Client: The target is a bacterial SUI1 domain-containing protein: MNNSRLVWSSDGGDLRKKRAGGTSTVDESTLQLKVRRLTSGKGRTVIEITGLPRNKSWCKDLASQLKKGLGTGGAYKDDFIEIHGEKLEQVTSMLDDRSLKWKKTGG

The starting nanobody, numbered sequentially, is: QVQLQESGGGLVQAGGSLRLSCKASGIIENIETTTWYRQAPGKERELVALIFDDGDTATVDSVKGRFTISRDNVQNTVYLEMNNLKPEDTAVYYCNAYDSVSDRNYWGQGTQVTVSS

Predicted complex (target, then binder):
Amino acid sequence: MNNSRLVWSSDGGDLRKKRAGGTSTVDESTLQLKVRRLTSGKGRTVIEITGLPRNKSWCKDLASQLKKGLGTGGAYKDDFIEIHGEKLEQVTSMLDDRSLKWKKTGG
Amino acid sequence: QVQLQESGGGLVQAGGSLRLSCKASGIIENIETTTWYRQAPGKERELVALIFDDGDTATVDSVKGRFTISRDNVQNTVYLEMNNLKPEDTAVYYCNAYDSVSDRNYWGQGTQVTVSS
């Protein structure tokens, strides 16, 4: 049982895979993120992502990837992620590229 | 350091109105957004409305037409005007200010809103 940890073992999450994902304790296959688009009075867009796991490291990594990959502003707020800009399709594409399940919810 | 303070909560009957206020104790240099969230007992905190630094606003559908977010730049205060309140609006309301330069969030301690049927 040693380190059959190319992925996981019954010994719990394997922190040895740190750094690459920071997600060793999150089973991403169980997630269904909620993605909401809000539009302001002047047509500005805010994309809110909720349904995040209770793992700050994982959430911060996702938020960082989104902000960096989209080149846009945004905030990580206590397990909520906001992306500022008309980026709904790009956000959902990045979630798909990570094989994260999501659904769009109302604004 | 800098802290936000909500006020204006209370007990109100369904159909009533309240106005919440959010004021910072000091200067937050580069606020991009100020946002109202709420958290009902046993539920996760949810976004209600936000206002950008230029005064543009967005409001979630569940309160659209009933709640209005605004800012008074002289008083440096952000308001949430809540009309036609319903029991499902009962929650602790939190204000958040986001400084886009420092990438920091500032939160208040919350103000309770209770809407009785």

Consultant: Every structure and outcome here is computed rather than measured.

Client: The binder's Phe52, in CDR2, packs against the target's Arg44 and Val46. How would affinity compare with F52W?

Consultant: It is predicted to be comparable, so the starting design remains the current lead. Tryptophan keeps both contacts and reaches the target's Ser40, without evident benefit.

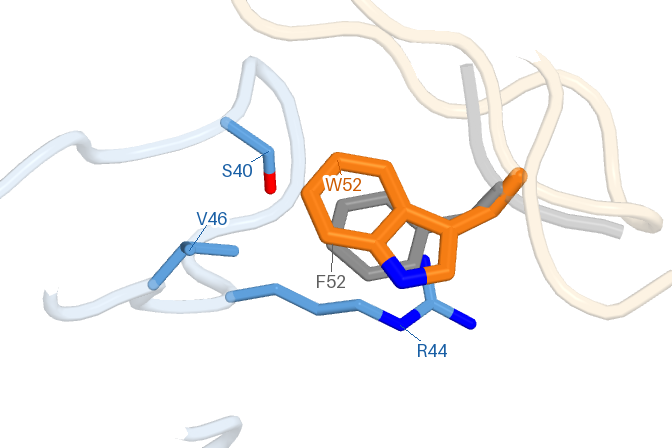
F52W beside the target's Ser40, Arg44 and Val46, with the old side chain gray, the new one orange and target residues blue. In every panel, a dashed line is a polar contact in that particular model; the discussion ignores those that don't recur across predictions.

Client: Asn96 in CDR3 packs against and hydrogen-bonds to the target's Lys77. True or false: N96S costs binding.

Consultant: True, by prediction. No reliable pose emerges; serine may be too short to support that lysine.

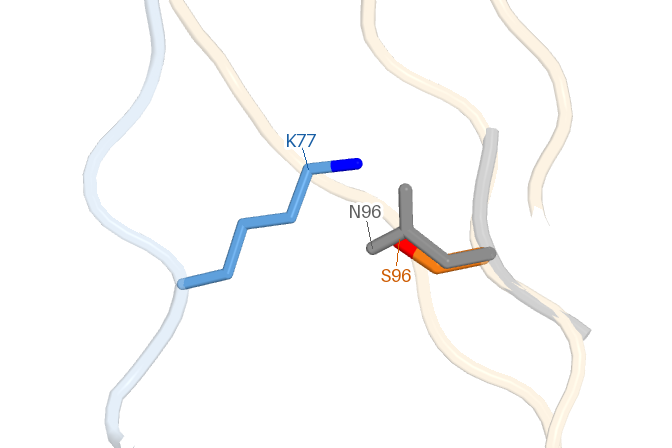
N96S with the target's Lys77.

Client: Asp54 in CDR2 forms salt bridges with the target's Lys42 and Arg44. Is D54W together with F52W likely to be stickier?

Consultant: No, it is predicted to be far less sticky, with no dependable pose. Since F52W alone is tolerated, suspicion falls on trading a complementary charge for a second bulky ring.

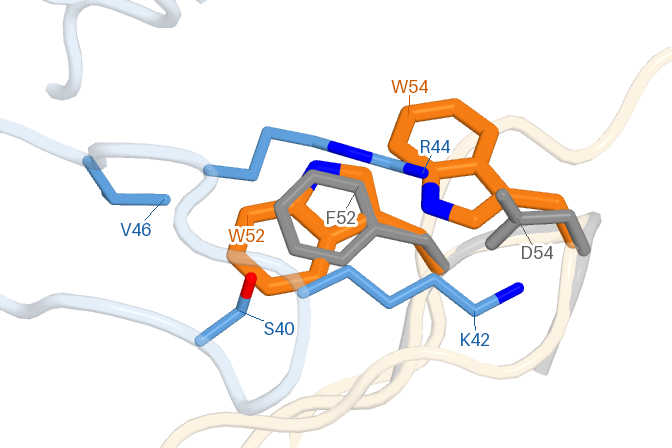
F52W and D54W overlaid on the earlier pose, with the target's Ser40, Lys42, Arg44 and Val46.

Client: Leu50 in CDR2 only grazes the target's Leu38 and Val46. How does L50N alter the interaction?

Consultant: The predicted interaction is greatly diminished, and the pose is uncertain. Such light contacts hardly explain that, though a polar amide may suit these hydrophobic neighbors poorly.

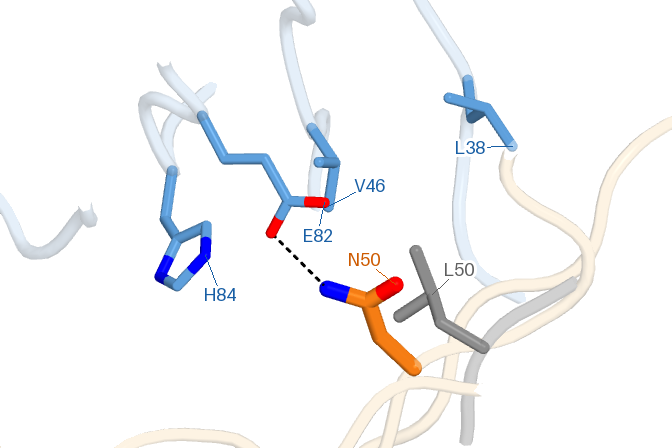
L50N with the target's Leu38, Val46, Glu82 and His84.

Client: Claim: F52D, replacing the ring against the target's Arg44 and Val46, makes a better binder. Do you agree?

Consultant: I disagree; predicted binding is far worse, and no convincing pose appears. Aspartate could pair with arginine, but this spot seems to need a broad packing surface.

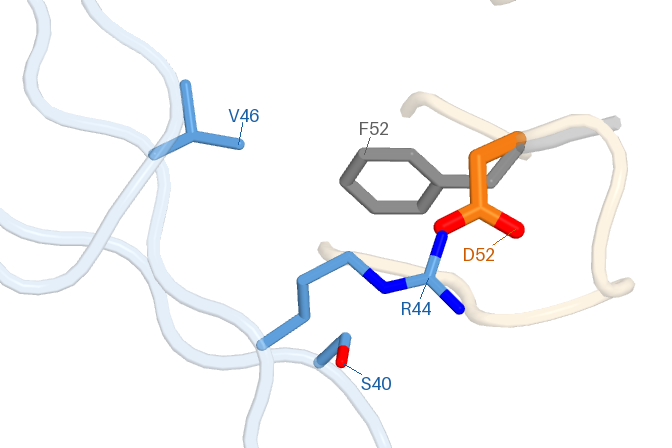
F52D overlaid on the earlier pose, with the target's Ser40, Arg44 and Val46.

Client: Tyr98 in CDR3 lies against the target's Gly74 and Ala75, hydrogen-bonding to the glycine's backbone. What affinity change is expected for Y98W?

Consultant: A predicted increase, making this the current lead. Tryptophan loses the hydrogen bond but keeps the packing and reaches the target's His84. Glycine and alanine leave a flat surface, which probably suits the wider ring.

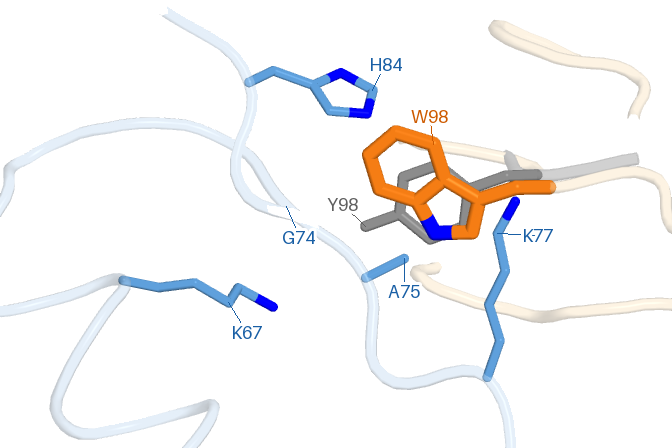
Y98W with the target's Lys67, Gly74, Ala75, Lys77 and His84.

Client: Imagine adding F52W to this lead, where Phe52 still touches the target's Arg44 and Val46. How would affinity compare?

Consultant: Roughly unchanged in the prediction, so the lead stands. The added contact with the target's Ser40 again seems to bring little.

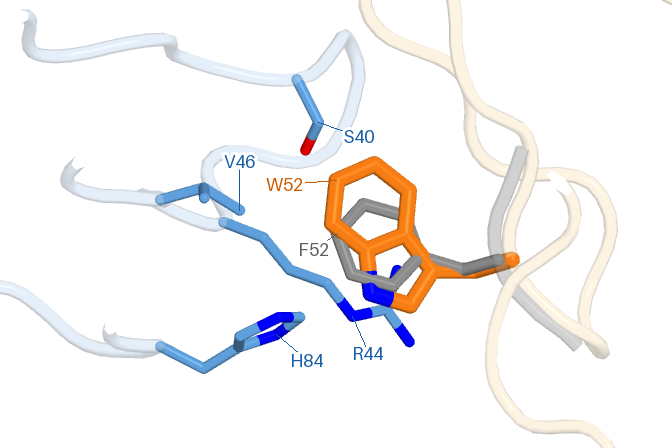
F52W with the target's Ser40, Arg44, Val46 and His84.

Client: Thr57 in CDR2 shares a backbone-to-backbone hydrogen bond with the target's Gly41. True or false: pairing T57S with F52W costs binding.

Consultant: False; predicted binding improves, and both swaps enter the current lead. Serine keeps that bond, Trp52 packs as before, and framework Tyr37 gains packing on the target's Lys77. F52W alone is neutral, so T57S seems to matter, perhaps only alongside it. Its contacts don't show why.

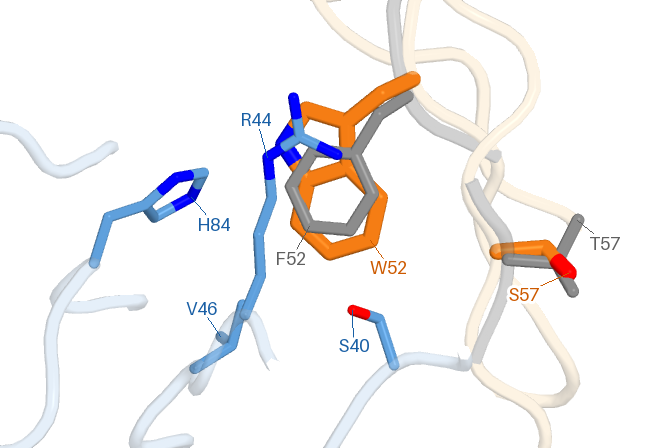
F52W and T57S with the target's Ser40, Arg44, Val46 and His84.

Client: Asp56 in CDR2 forms a salt bridge with the target's Arg44 and hydrogen bonds with its Ser40 and the Gly41 and Lys42 backbone. Asn105 in CDR3 bonds to the target's Tyr76 backbone and touches Lys77. Is D56A with N105E stickier?

Consultant: No, likely less sticky by prediction. Both positions keep their packing but lose those polar bonds, and Ser57 releases the target's Gly41. A new salt bridge from the binder's Glu32 to the target's Arg44 apparently cannot compensate. Neither swap can be blamed alone.

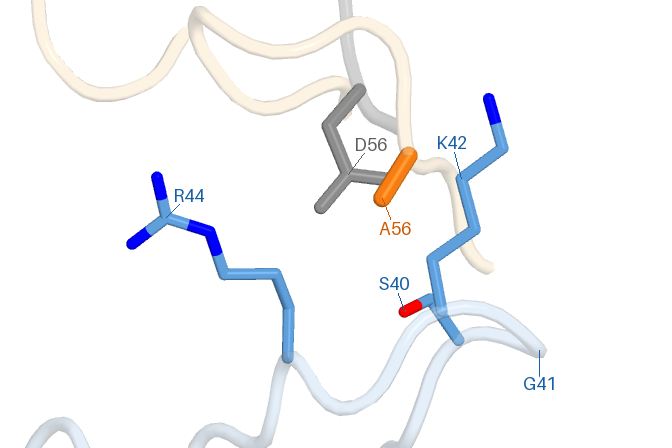
D56A with the target's Ser40, Gly41, Lys42 and Arg44.

Client: Asn96 rests on the target's Lys77, and Trp98 on its Gly74, Ala75 and His84. What do N96Y and W98I do together?

Consultant: They diminish the modelled interaction. Tyr96 still meets the lysine, but Ile98 merely brushes the target, while framework Tyr37 and Arg45 lose contacts. Losing the flat ring may be the cause, though the swaps aren't separated.

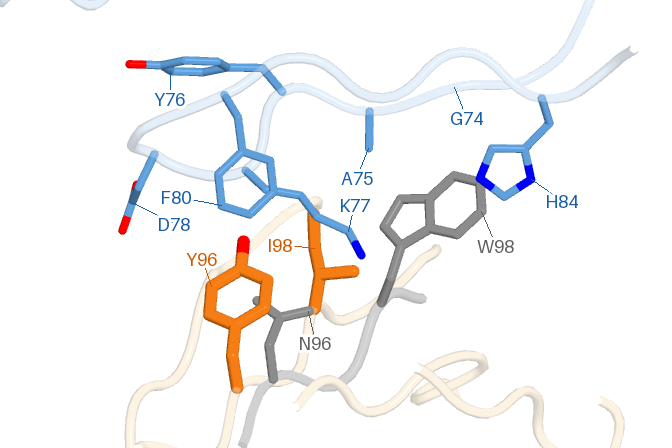
N96Y and W98I with the target's Gly74 through Asp78, Phe80 and His84.

Client: Ala58 in CDR2 touches the target's Ser40. Claim: A58I binds better.

Consultant: Agreed, as predicted, and it becomes the current lead. Isoleucine also reaches the target's Leu38, Thr39 and Val46, probably covering a hydrophobic patch that alanine leaves open. The gain comes despite framework Leu47 losing its contacts.

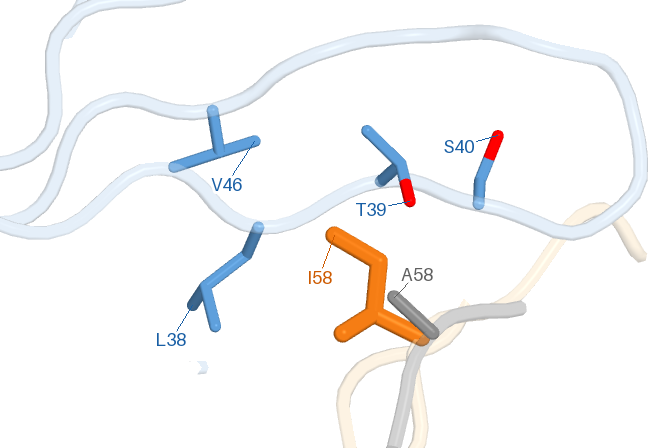
A58I with the target's Leu38, Thr39, Ser40 and Val46.

Client: Asn105 still bonds to the target's Tyr76 backbone and touches Lys77. What is expected for N105T?

Consultant: An increase in predicted affinity, so the lead takes this swap. Threonine keeps only the packing, while the binder's Tyr37 gains a hydrogen bond to the target's Lys77. The compact side chain may let that lysine settle better.

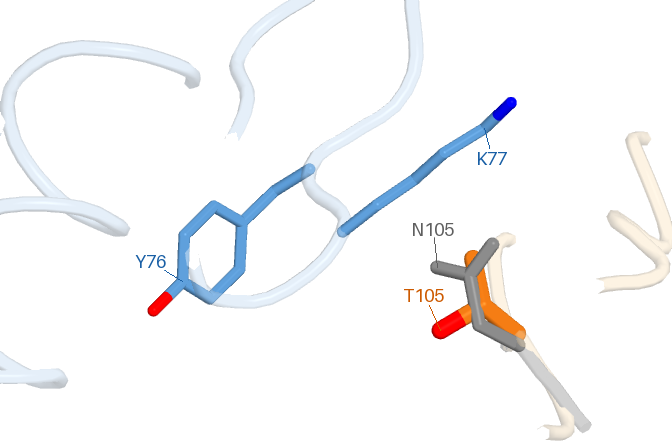
N105T with the target's Tyr76 and Lys77.

Client: Ser57 holds the backbone bond to the target's Gly41. How would S57Y compare?

Consultant: Computed affinity is comparable, and serine stays. Tyrosine just skims the target's Ser40 and Gly41, and both it and Asp56 lose their bonds to that glycine. Leu47 regains the target's Leu38, possibly offsetting the loss.

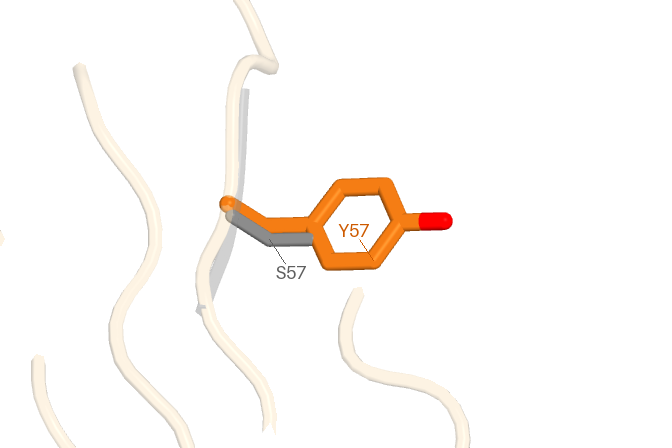
S57Y, with no target residue close enough to be drawn.

Client: True or false: D56F, replacing the aspartate bonded to the target's Ser40, Gly41, Lys42 and Arg44, costs binding.

Consultant: True, predicted binding falls. Phenylalanine packs against the target's Lys42 and Arg44 but cannot make the polar bonds, and Ser57 loses its backbone bond too. As the D56A pair suggests, packing alone seems insufficient here.

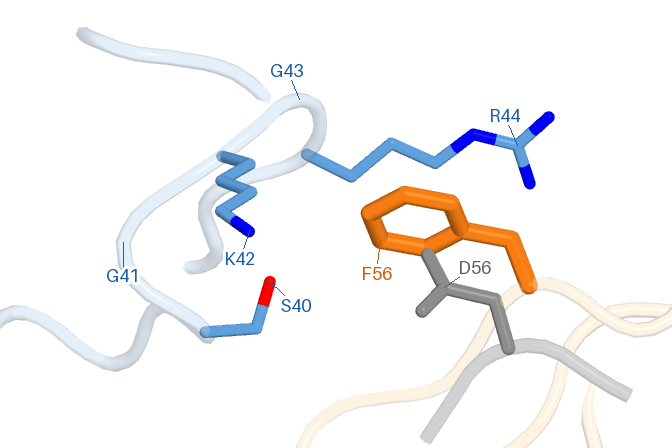
D56F with the target's Ser40 through Arg44.

Client: Thr35 in CDR1 hydrogen-bonds to the target's Lys77. Is T35Y likely to be stickier?

Consultant: No, it is predicted to be less sticky. Tyrosine bonds to and packs against both Lys77 and Glu82 of the target, so the contacts don't explain the loss. Crowding is one possibility.

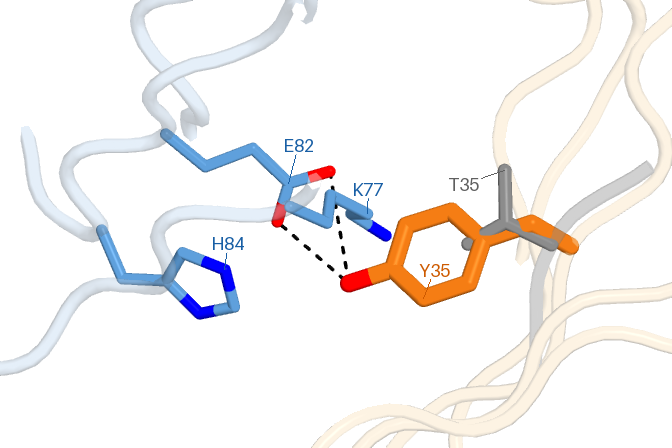
T35Y with the target's Lys77, Glu82 and His84.

Client: Trp52 covers the target's Ser40, Arg44 and Val46. How does W52N alter the interaction?

Consultant: It weakens in the model. Asparagine scarcely reaches the target's Arg44, and Asp56 stops packing against that arginine. Together with F52D, this suggests the position needs a large, mostly nonpolar side chain.

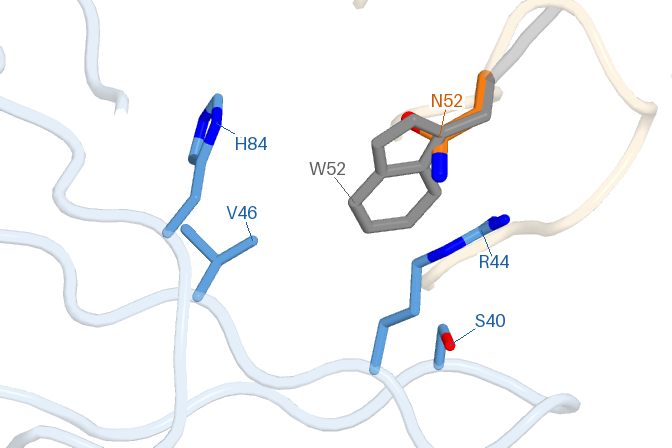
W52N with the target's Ser40, Arg44, Val46 and His84.

Client: Asp103 in CDR3 forms a salt bridge with the target's Lys67. Claim: D103G is a better binder.

Consultant: I disagree; it is predicted to bind worse. Glycine makes no stable contact, so the lost charge pair is the likely cause, perhaps along with a floppier loop.

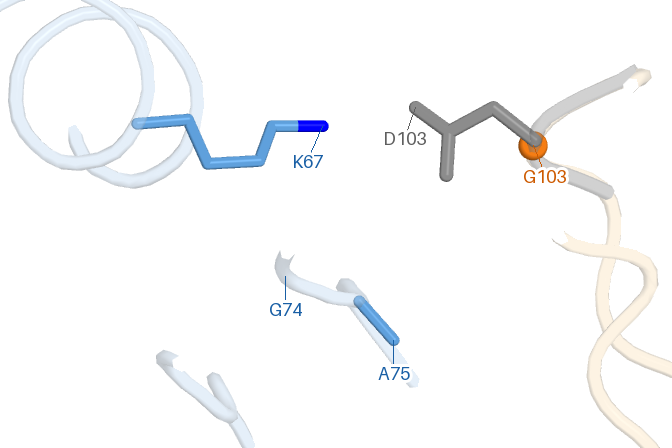
D103G with the target's Lys67, Gly74 and Ala75.

Client: Which design is best overall?

Consultant: The lead carrying F52W, T57S, A58I, Y98W and N105T. It is predicted to bind far better than the start, with a confidently modelled interface.

Its sequence is: QVQLQESGGGLVQAGGSLRLSCKASGIIENIETTTWYRQAPGKERELVALIWDDGDSITVDSVKGRFTISRDNVQNTVYLEMNNLKPEDTAVYYCNAWDSVSDRTYWGQGTQVTVSS

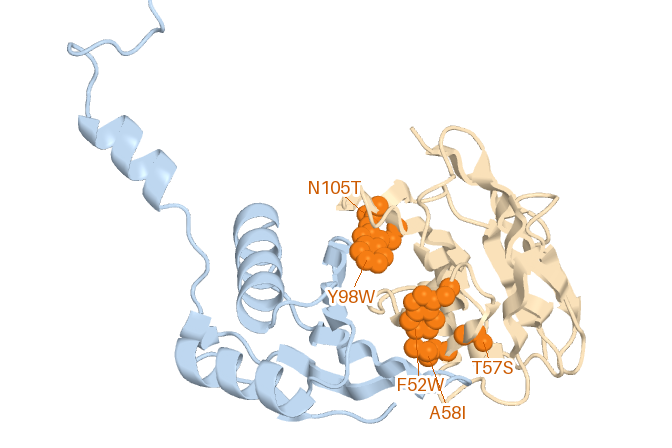
The final complex, with the target pale blue, the binder pale orange and the side chains that differ from the start as orange spheres.

Client: What does this target want from a binder?

Consultant: The predictions favor hydrophobic cover on its strands. That means an aromatic ring at binder position 52 over the target's Arg44 and Val46, isoleucine at 58 over its Leu38 and Val46, and tryptophan at 98 across its Gly74, Ala75 and His84. Leu50 is worth keeping despite its light contact.

They also favor acids opposite the target's basic residues: Asp54 and Asp56 at its Lys42 and Arg44, and Asp103 at its Lys67. Around the target's Lys77, they prefer the modest polar side chains of Thr35, Asn96 and Thr105, beside framework Tyr37. Position 57 is more forgiving, with serine and tyrosine comparable.

Avoid small polar residues at 50 or 52, removing those acids, serine at 96 and tyrosine at 35. More contacts do not always mean better predicted binding.